Designing a nanobody against a polyhydroxyalkanoic acid system protein

How can one binder suit both oily side chains and positive charges? This site on a polyhydroxyalkanoic acid system protein from Candidatus Accumulibacter presents leucines, methionines and phenylalanines alongside arginines and exposed backbone. All structures and binding effects here are computed, not measured, and may be mistaken.

Target: MPQFAMTLALPEFVRQLQPLLAGWVVTPLADGWQLQQAGRGVEIRCQPLPMLQMGALALARLQVTVAFSGGSAEQHAAFMNDFQRHFRRGGG

Starting nanobody: QVQLQESGGGLVQAGGSLRLSCVASGRTDSIDGNVWFRQAPGKERKFVAAIHRGRTSYAESVKGRFTISRDNAKNTVHLQMNSLKPEDTAVYYCHSIDDFDDTEYWGKGTQVTVSS

Predicted starting complex, target first:
């Protein structure tokens, strides 16, 4: 089950998530979303973590988990590749 | 997967200046923040300055004398150190955290020696 400790505020995560939801039937959860297509599902959970301190800078953090139900290994990898591409920024 | 390399250290007289650089290479696509730490002999590693997406922070002991900046095109972070004092003598370390998965990276350090 993929999981990540992201340095990202929850409202921004929700905003960036929206394009990934295209083509899925989405059911809200208490701490995430259930995405469904024919024969497969993706559960995305998102929970706050303690802030990352860099001196006086306090940066919001999230524990994000992605769980698959049904689907092939290739479909799981394709989703994760799209997820990572969407939430990773190009390096400088 | 990411390597950090510091440069720009050396010997300088009190009141002088040095400019440290930290170049990141490898998979840097989620490296948006950098921190400088320093460690004097027999002491703990201490925070000096941080930058994350244009926001900066400084230890009180270096405020007004040190400036951190980032050149995103070159994946390079600089620490401009002015009005140096003997108490600034330390090994200076570059540190980064991947914003996507919290992986930490450290450079090997560069020695700064300020003589009176």
């Amino acid at each position: 089950m993929p999981q990540f400790a992201m340095t990202l505020a929850l409202p921004e995560f929700v905003r960036q998530l929206q394009p990934l939801l295209a083509g899925w039937v989405v059911t809200p959860l208490a701490d995430g979303w259930q995405l469904q297509q024919a024969g497969r599902g993706v559960e995305i959970r998102c929970q706050p973590l303690p802030m990352l301190q860099m001196g006086a800078l306090a940066l919001a953090r999230l524990q994000v988990t992605v769980a698959f139900s049904g689907g092939s290994a290739e479909q799981h990898a394709a989703f994760m590749n799209d997820f990572q591409r969407h939430f990773r920024r190009g390096g400088g | 997967q990411v390597q950090l390399q510091e440069s720009g250290g050396g010997l300088v007289q009190a009141g002088g200046s040095l400019r440290l650089s930290c170049v990141a290479s490898g998979r840097t696509d989620s490296i948006d923040g950098n921190v400088w730490f320093r460690q004097a002999p027999g002491k703990e590693r201490k925070f000096v300055a941080a930058i994350h997406r244009g926001r900066t922070s400084y230890a009180e002991s270096v405020k007004g004398r040190f400036t951190i900046s980032r050149d995103n095109a070159k994946n390079t972070v600089h620490l401009q150190m002015n009005s140096l004092k003997p108490e600034d003598t330390a090994v200076y370390y570059c540190h980064s955290i991947d914003d996507f998965d919290d992986t930490e990276y450290w450079g090997k350090g560069t020695q700064v020696t300020v003589s009176s």

Numbering is sequential along each chain. Substitutions are always in the binder, whose recognition loops are CDR1, CDR2 and CDR3. Each mutant is built from and compared with the incumbent, the best design so far.

Problem: Asp98 in CDR3 forms a salt bridge with target Arg88. What consequence does Asp98→Glu have for binding?

Solution: Predicted binding becomes much weaker, and no reliable pose emerges. Since the charge is conserved, the longer side chain probably fits poorly.

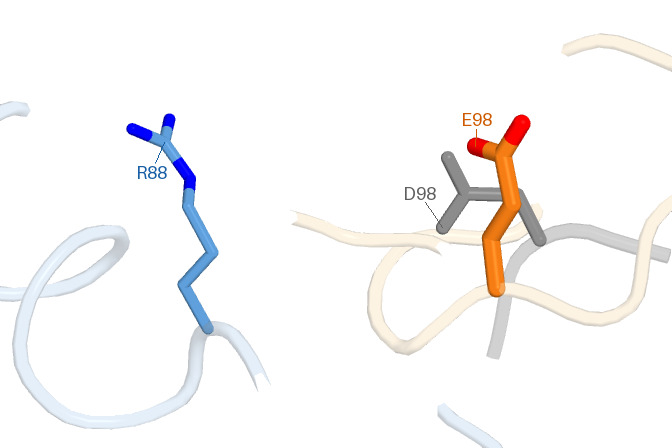
Asp98→Glu beside target Arg88, with the old side chain gray, the new one orange and the target blue. Dashes in these pictures mark polar contacts in a single prediction; the description keeps to bonds found in a majority of the models.

Problem: In CDR3, Phe100 nestles among target Phe4, Met6, Phe83, Gln84, Phe87 and Arg88, while Asp101 pairs with that arginine. Do Phe100→Trp and Asp101→Tyr compromise binding?

Solution: Yes, severely, in the prediction, and the pose is uncertain. Crowding or lost charge could be responsible, but the effects cannot be separated.

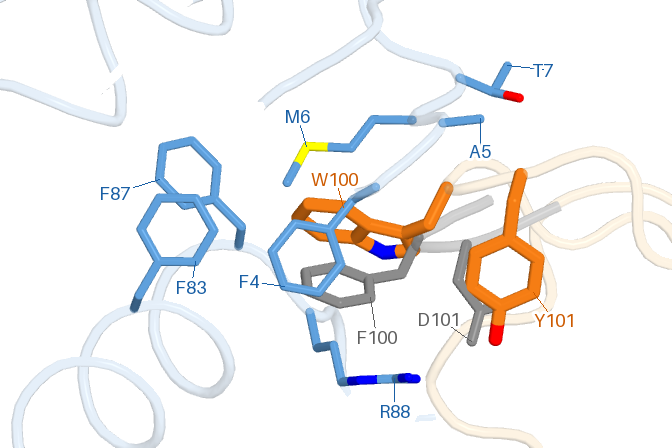
Phe100→Trp and Asp101→Tyr, overlaid on the incumbent's pose, near target Phe83, Phe87 and Arg88.

Problem: In CDR1, Thr28 grazes target Gly91 and Gly92. Asp29 forms a salt bridge to target Arg88, a backbone hydrogen bond to Arg89 and a contact with Gly90. Do Thr28→Leu and Asp29→Gln leave binding unchanged?

Solution: No, predicted binding goes down. The new contacts are unresolved, though removing an acid near arginines may contribute.

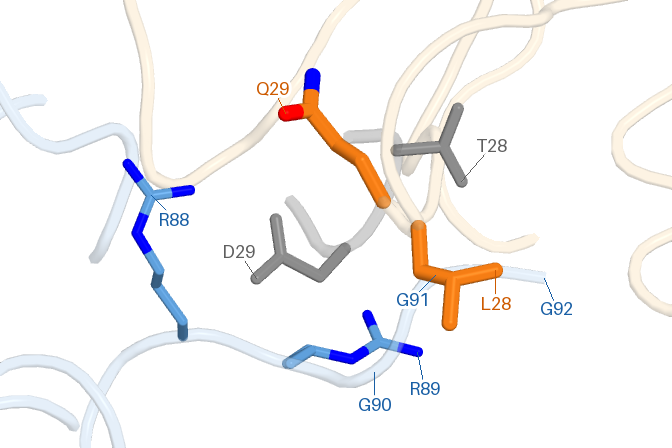
Thr28→Leu and Asp29→Gln, overlaid on the incumbent's pose, along target Arg88 to Gly92.

Problem: Gly33 in CDR1 has no consistent target contact. After Gly33→Leu, does binding go down?

Solution: No, it is predicted to rise, and this mutant becomes the incumbent. Leu33 meets target Leu52 and Leu59, probably burying exposed hydrophobic surface. Binder Ser30 gains packing against target Arg88, while binder Ser57 and Ile97 lose some.

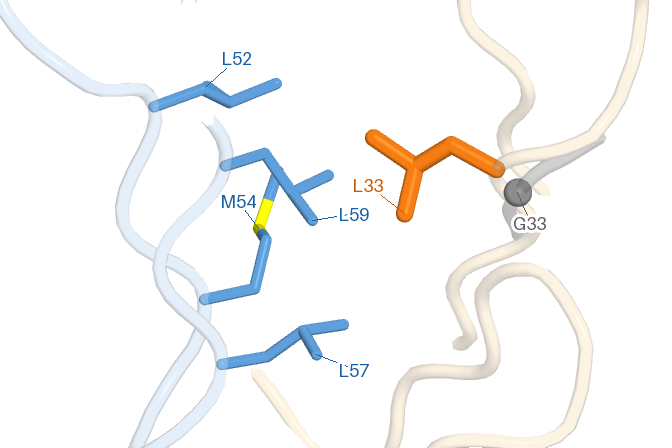
Gly33→Leu among target Leu52, Met54, Leu57 and Leu59.

Problem: Phe100 occupies the target's aromatic cluster, and Asp101 pairs with target Arg88. Explain whether Phe100→Leu with Asp101→Pro gains or loses affinity.

Solution: It loses much of its predicted affinity and cannot be placed reliably. The missing ring, the missing charge and proline's backbone constraint are all plausible causes.

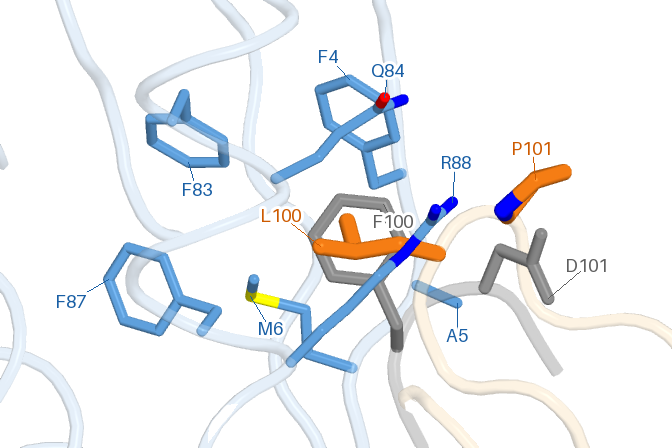
Phe100→Leu and Asp101→Pro near target Phe4, Phe83, Phe87 and Arg88.

Problem: Arg53 in CDR2 only brushes target Glu12 and Gly91. What does Arg53→Thr do to binding?

Solution: Modelled binding becomes weaker. Thr53 finds no lasting partner, but such marginal contacts do not explain the loss.

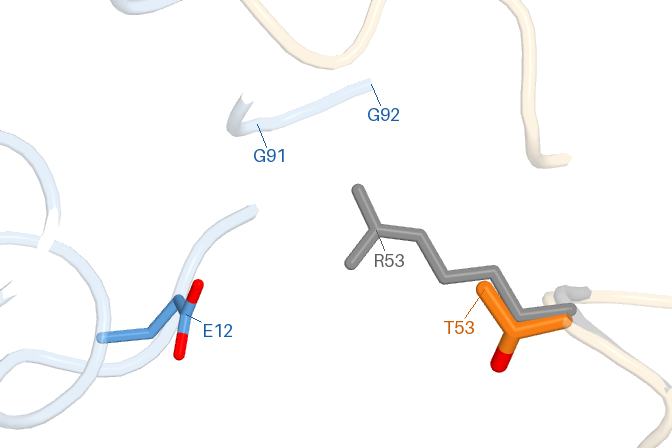
Arg53→Thr near target Glu12, Gly91 and Gly92.

Problem: Arg27 in CDR1 lies near the like charge of target Arg88, which pairs with binder Asp98. Do Arg27→Tyr and Asp98→Ile compromise binding?

Solution: Yes, computed binding suffers. Neither newcomer holds a target contact, binder Asp101 also loses its salt bridge, and contacts around target Thr7 rearrange. Lost attraction probably outweighs any relief from repulsion.

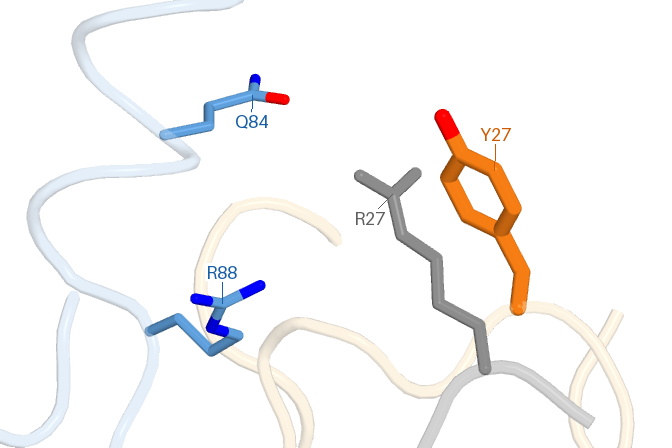
Arg27→Tyr near target Gln84 and Arg88.

Problem: Phe100 touches target Phe4, Met6, Phe83, Gln84, Phe87 and Arg88. Does Phe100→Ile alone leave binding unchanged?

Solution: No, predicted binding falls. Ile100 retains target Met6, Phe87 and Arg88 but misses the others, suggesting that a smaller, branched side chain cannot span this pocket.

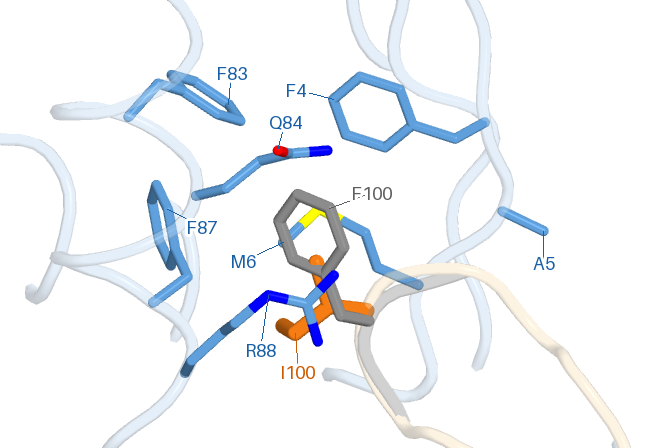
Phe100→Ile among target Phe4, Met6, Phe83 and Phe87.

Problem: Ile97 in CDR3 now only skims target Leu52 and Met54. Does binding drop after Ile97→Arg?

Solution: No, modelled binding goes up, and Arg97 is kept. It rests against target Leu52, so packing by its long side chain may outweigh repulsion from nearby target Arg61.

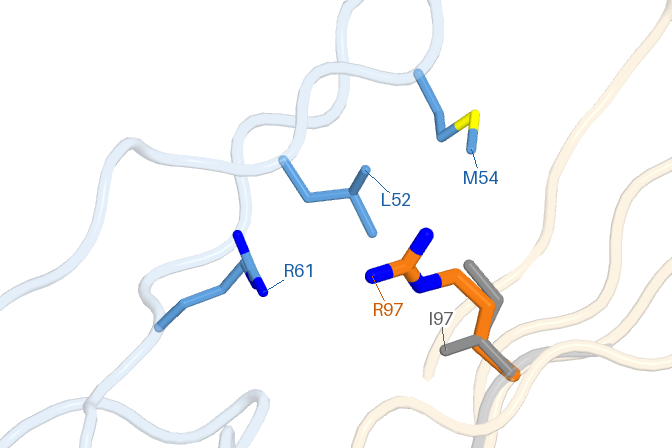
Ile97→Arg beside target Leu52, Met54 and Arg61.

Problem: Val35 in CDR1 leans on target Met54. Explain whether Val35→Ile gains or loses affinity.

Solution: Neither; predicted affinity is roughly conserved, and valine stays. Ile35 keeps the contact and binder Ala50 joins it, so either hydrophobic residue seems adequate.

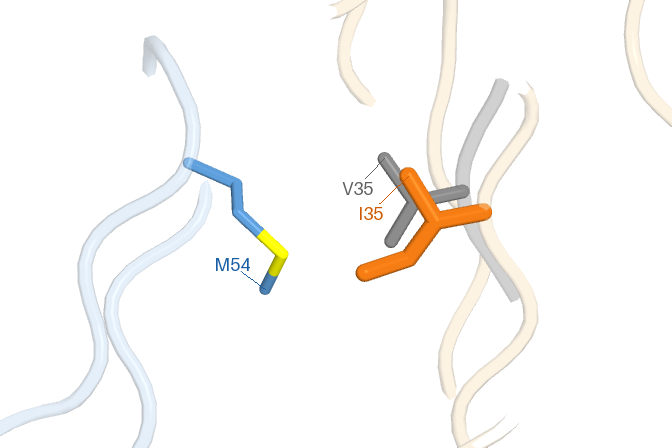
Val35→Ile beside target Met54.

Problem: In CDR3, Arg97 lies against target Leu52 near Arg61, and Asp99 touches target Thr7, hydrogen-bonding backbone to backbone. What consequence do Arg97→Tyr and Asp99→Asn have?

Solution: Predicted binding becomes far weaker. Without a trustworthy pose, the contacts offer no explanation, and neither substitution can be singled out.

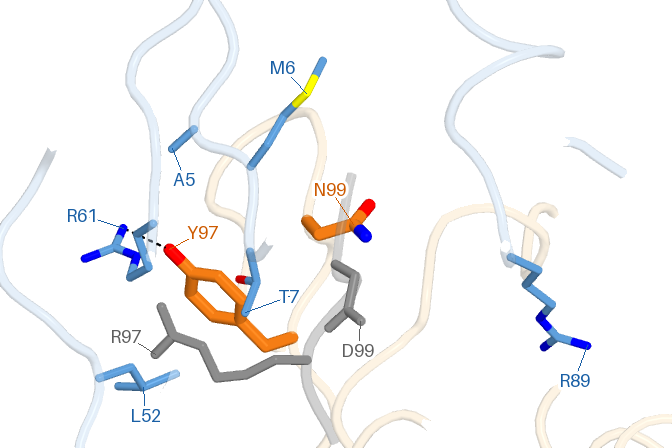
Arg97→Tyr and Asp99→Asn near target Thr7, Leu52 and Arg61.

Problem: Asp32 in CDR1 lightly touches target Gly90, Gly91 and Gly92 in this incumbent. Does Asp32→Ser compromise binding?

Solution: No, predicted binding about matches the incumbent's, and the substitution is not kept. Ser32 has no stable partner, and binder Arg27, Arg55 and Asp99 shed packing, apparently at little net cost.

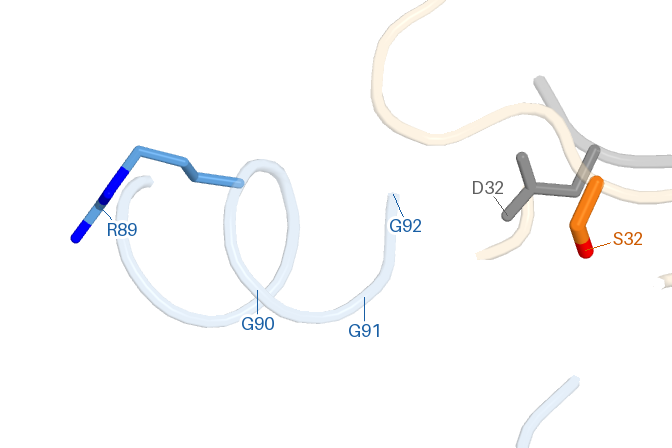
Asp32→Ser near target Arg89 to Gly92.

Problem: Ser30 in CDR1 hydrogen-bonds to target Arg88. Asp102 in CDR3 hydrogen-bonds to target Ala5 and Thr7 and pairs with Arg61. Do Ser30→Asp and Asp102→Gly leave binding unchanged?

Solution: No, computed binding goes up, and both are carried forward. Asp30 forms a salt bridge with target Arg88 and a hydrogen bond to the Arg89 backbone. Gly102 keeps only the backbone bond to target Ala5, while binder Asp29, Leu33 and Ala50 gain packing. Either substitution might help the loops settle.

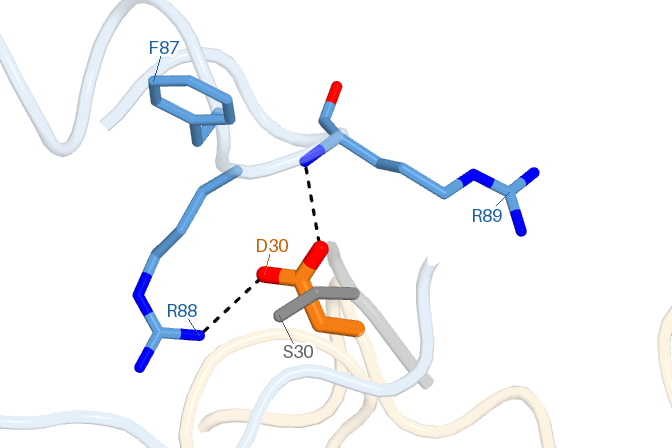
Ser30→Asp beside target Phe87, Arg88 and Arg89.

Problem: Ala50 in CDR2 contacts target Met54, and Phe100 fills the target's aromatic pocket. After Ala50→Val and Phe100→Asn, does binding go down?

Solution: Yes, predicted binding drops sharply. Val50 adds a contact with target Leu57, but Asn100 merely hydrogen-bonds to the backbone of target Phe87. Given the earlier isoleucine result, the emptied pocket is the likelier cause.

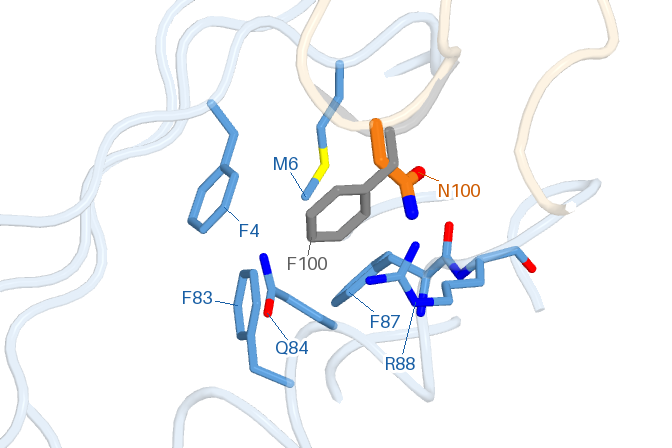
Phe100→Asn among target Phe4, Met6, Phe83 and Phe87.

Problem: Arg55 in CDR2 rests on target Leu57. Explain whether Arg55→Lys gains or loses affinity.

Solution: Neither; expected affinity is about the same, and arginine stays. Lys55 scarcely reaches the leucine, suggesting that this contact matters little.

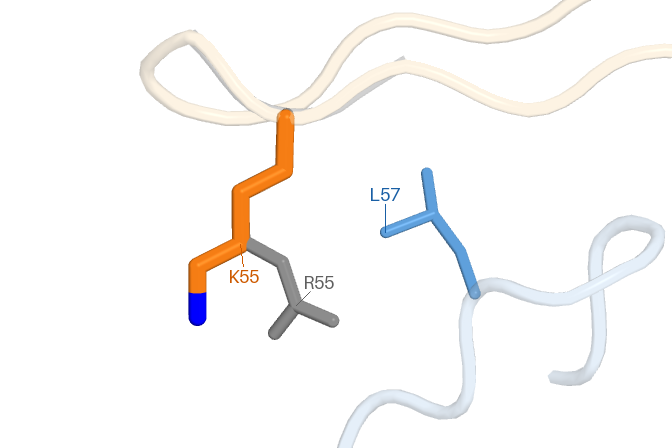
Arg55→Lys beside target Leu57.

Problem: Asp30 pairs with target Arg88 and bonds to the Arg89 backbone. How does Asp30→Tyr affect binding?

Solution: Predicted binding is essentially unchanged, so aspartate remains. Tyr30 keeps the packing against target Arg88 without the polar bonds, and binder Asp32 loses a salt bridge to target Arg89. Charge at position 30 therefore seems dispensable.

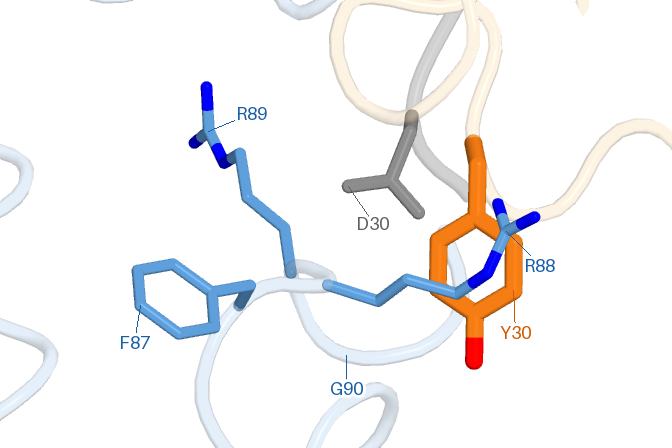
Asp30→Tyr near target Phe87 to Gly90.

Problem: Val35 sits against target Met54. Does Val35→Arg compromise binding?

Solution: Yes, in the model it does. Arg35 still meets the methionine, but binder Leu33, Phe37 and Phe47 lose contacts with target Leu52, Met54 and Gly55, respectively. Despite new contacts elsewhere, a long, charged residue probably disrupts this oily patch.

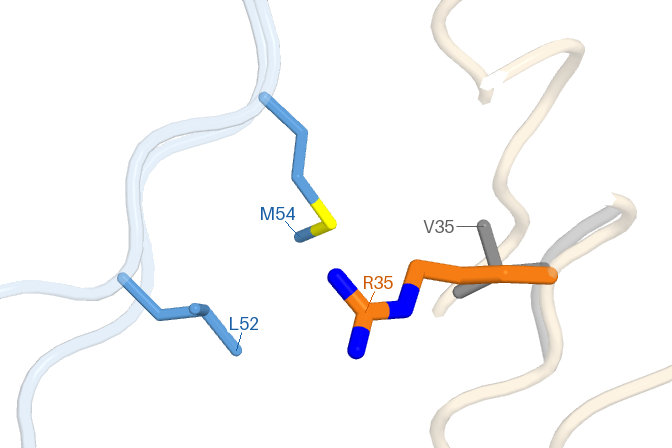
Val35→Arg beside target Leu52 and Met54.

Problem: Ser57 in CDR2 hydrogen-bonds to the backbone of target Met54 and Ala56 and touches Leu57. Does Ser57→Asn leave binding unchanged?

Solution: No, predicted binding declines. Asn57 spreads across target Gly55, Ala56 and Leu57 but loses the Met54 bond. Serine's short hydroxyl side chain likely fits this turn better.

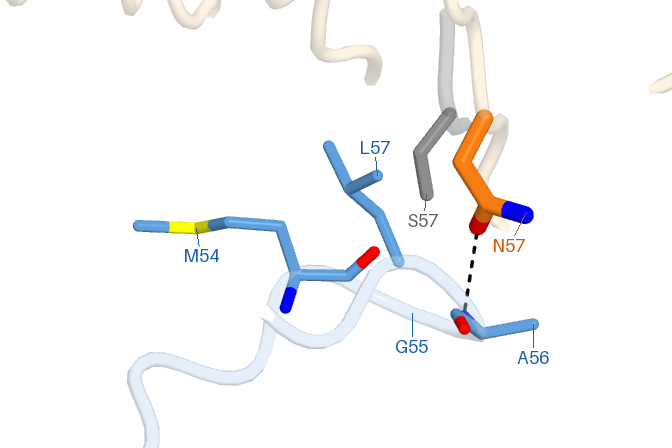
Ser57→Asn along target Met54 to Leu57.

Problem: In the present incumbent, Asp32 forms a salt bridge with target Arg89. After Asp32→Ser, does binding go down?

Solution: No, predicted binding goes up instead, and Ser32 is kept. It makes no persistent contact, so the contacts leave the gain unexplained. The same substitution was neutral earlier; perhaps the arrival of binder Asp30 makes another nearby acid unfavorable.

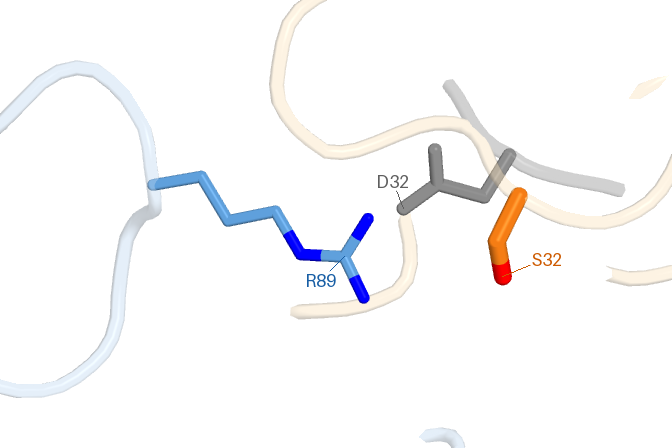
Asp32→Ser beside target Arg89.

The best design carries Ser30→Asp, Asp32→Ser, Gly33→Leu, Ile97→Arg and Asp102→Gly. It is predicted to bind far better than the starting nanobody, with a confidently modelled interface.

Final nanobody: QVQLQESGGGLVQAGGSLRLSCVASGRTDDISLNVWFRQAPGKERKFVAAIHRGRTSYAESVKGRFTISRDNAKNTVHLQMNSLKPEDTAVYYCHSRDDFDGTEYWGKGTQVTVSS

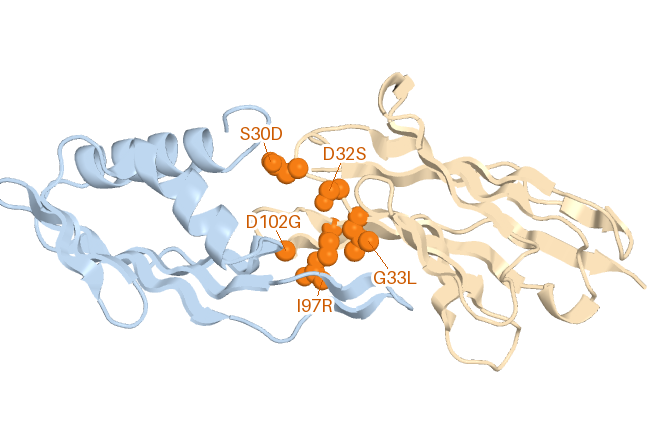
The final complex, with the target pale blue, the binder pale orange and substituted side chains as orange spheres.

The predictions favor phenylalanine at binder position 100, spanning the target's aromatic pocket; every mutant replacing it fares worse, although only isoleucine is tested alone. Over the target's leucine and methionine patch, they favor leucine at 33, valine or isoleucine at 35, arginine's long reach at 97 and a small, hydrogen-bonding serine at 57.

They also favor keeping binder Asp98 and probably Asp101 beside target Arg88, while positions 99 and 102 pair with the target's backbone. Not every salt bridge appears valuable: binder position 30 accepts tyrosine, and 32 does better as serine in the final setting. The changes to avoid, by these predictions, are shrinking Phe100, lengthening Asp98 or Ser57, putting arginine at 35 and exchanging Arg53 for threonine.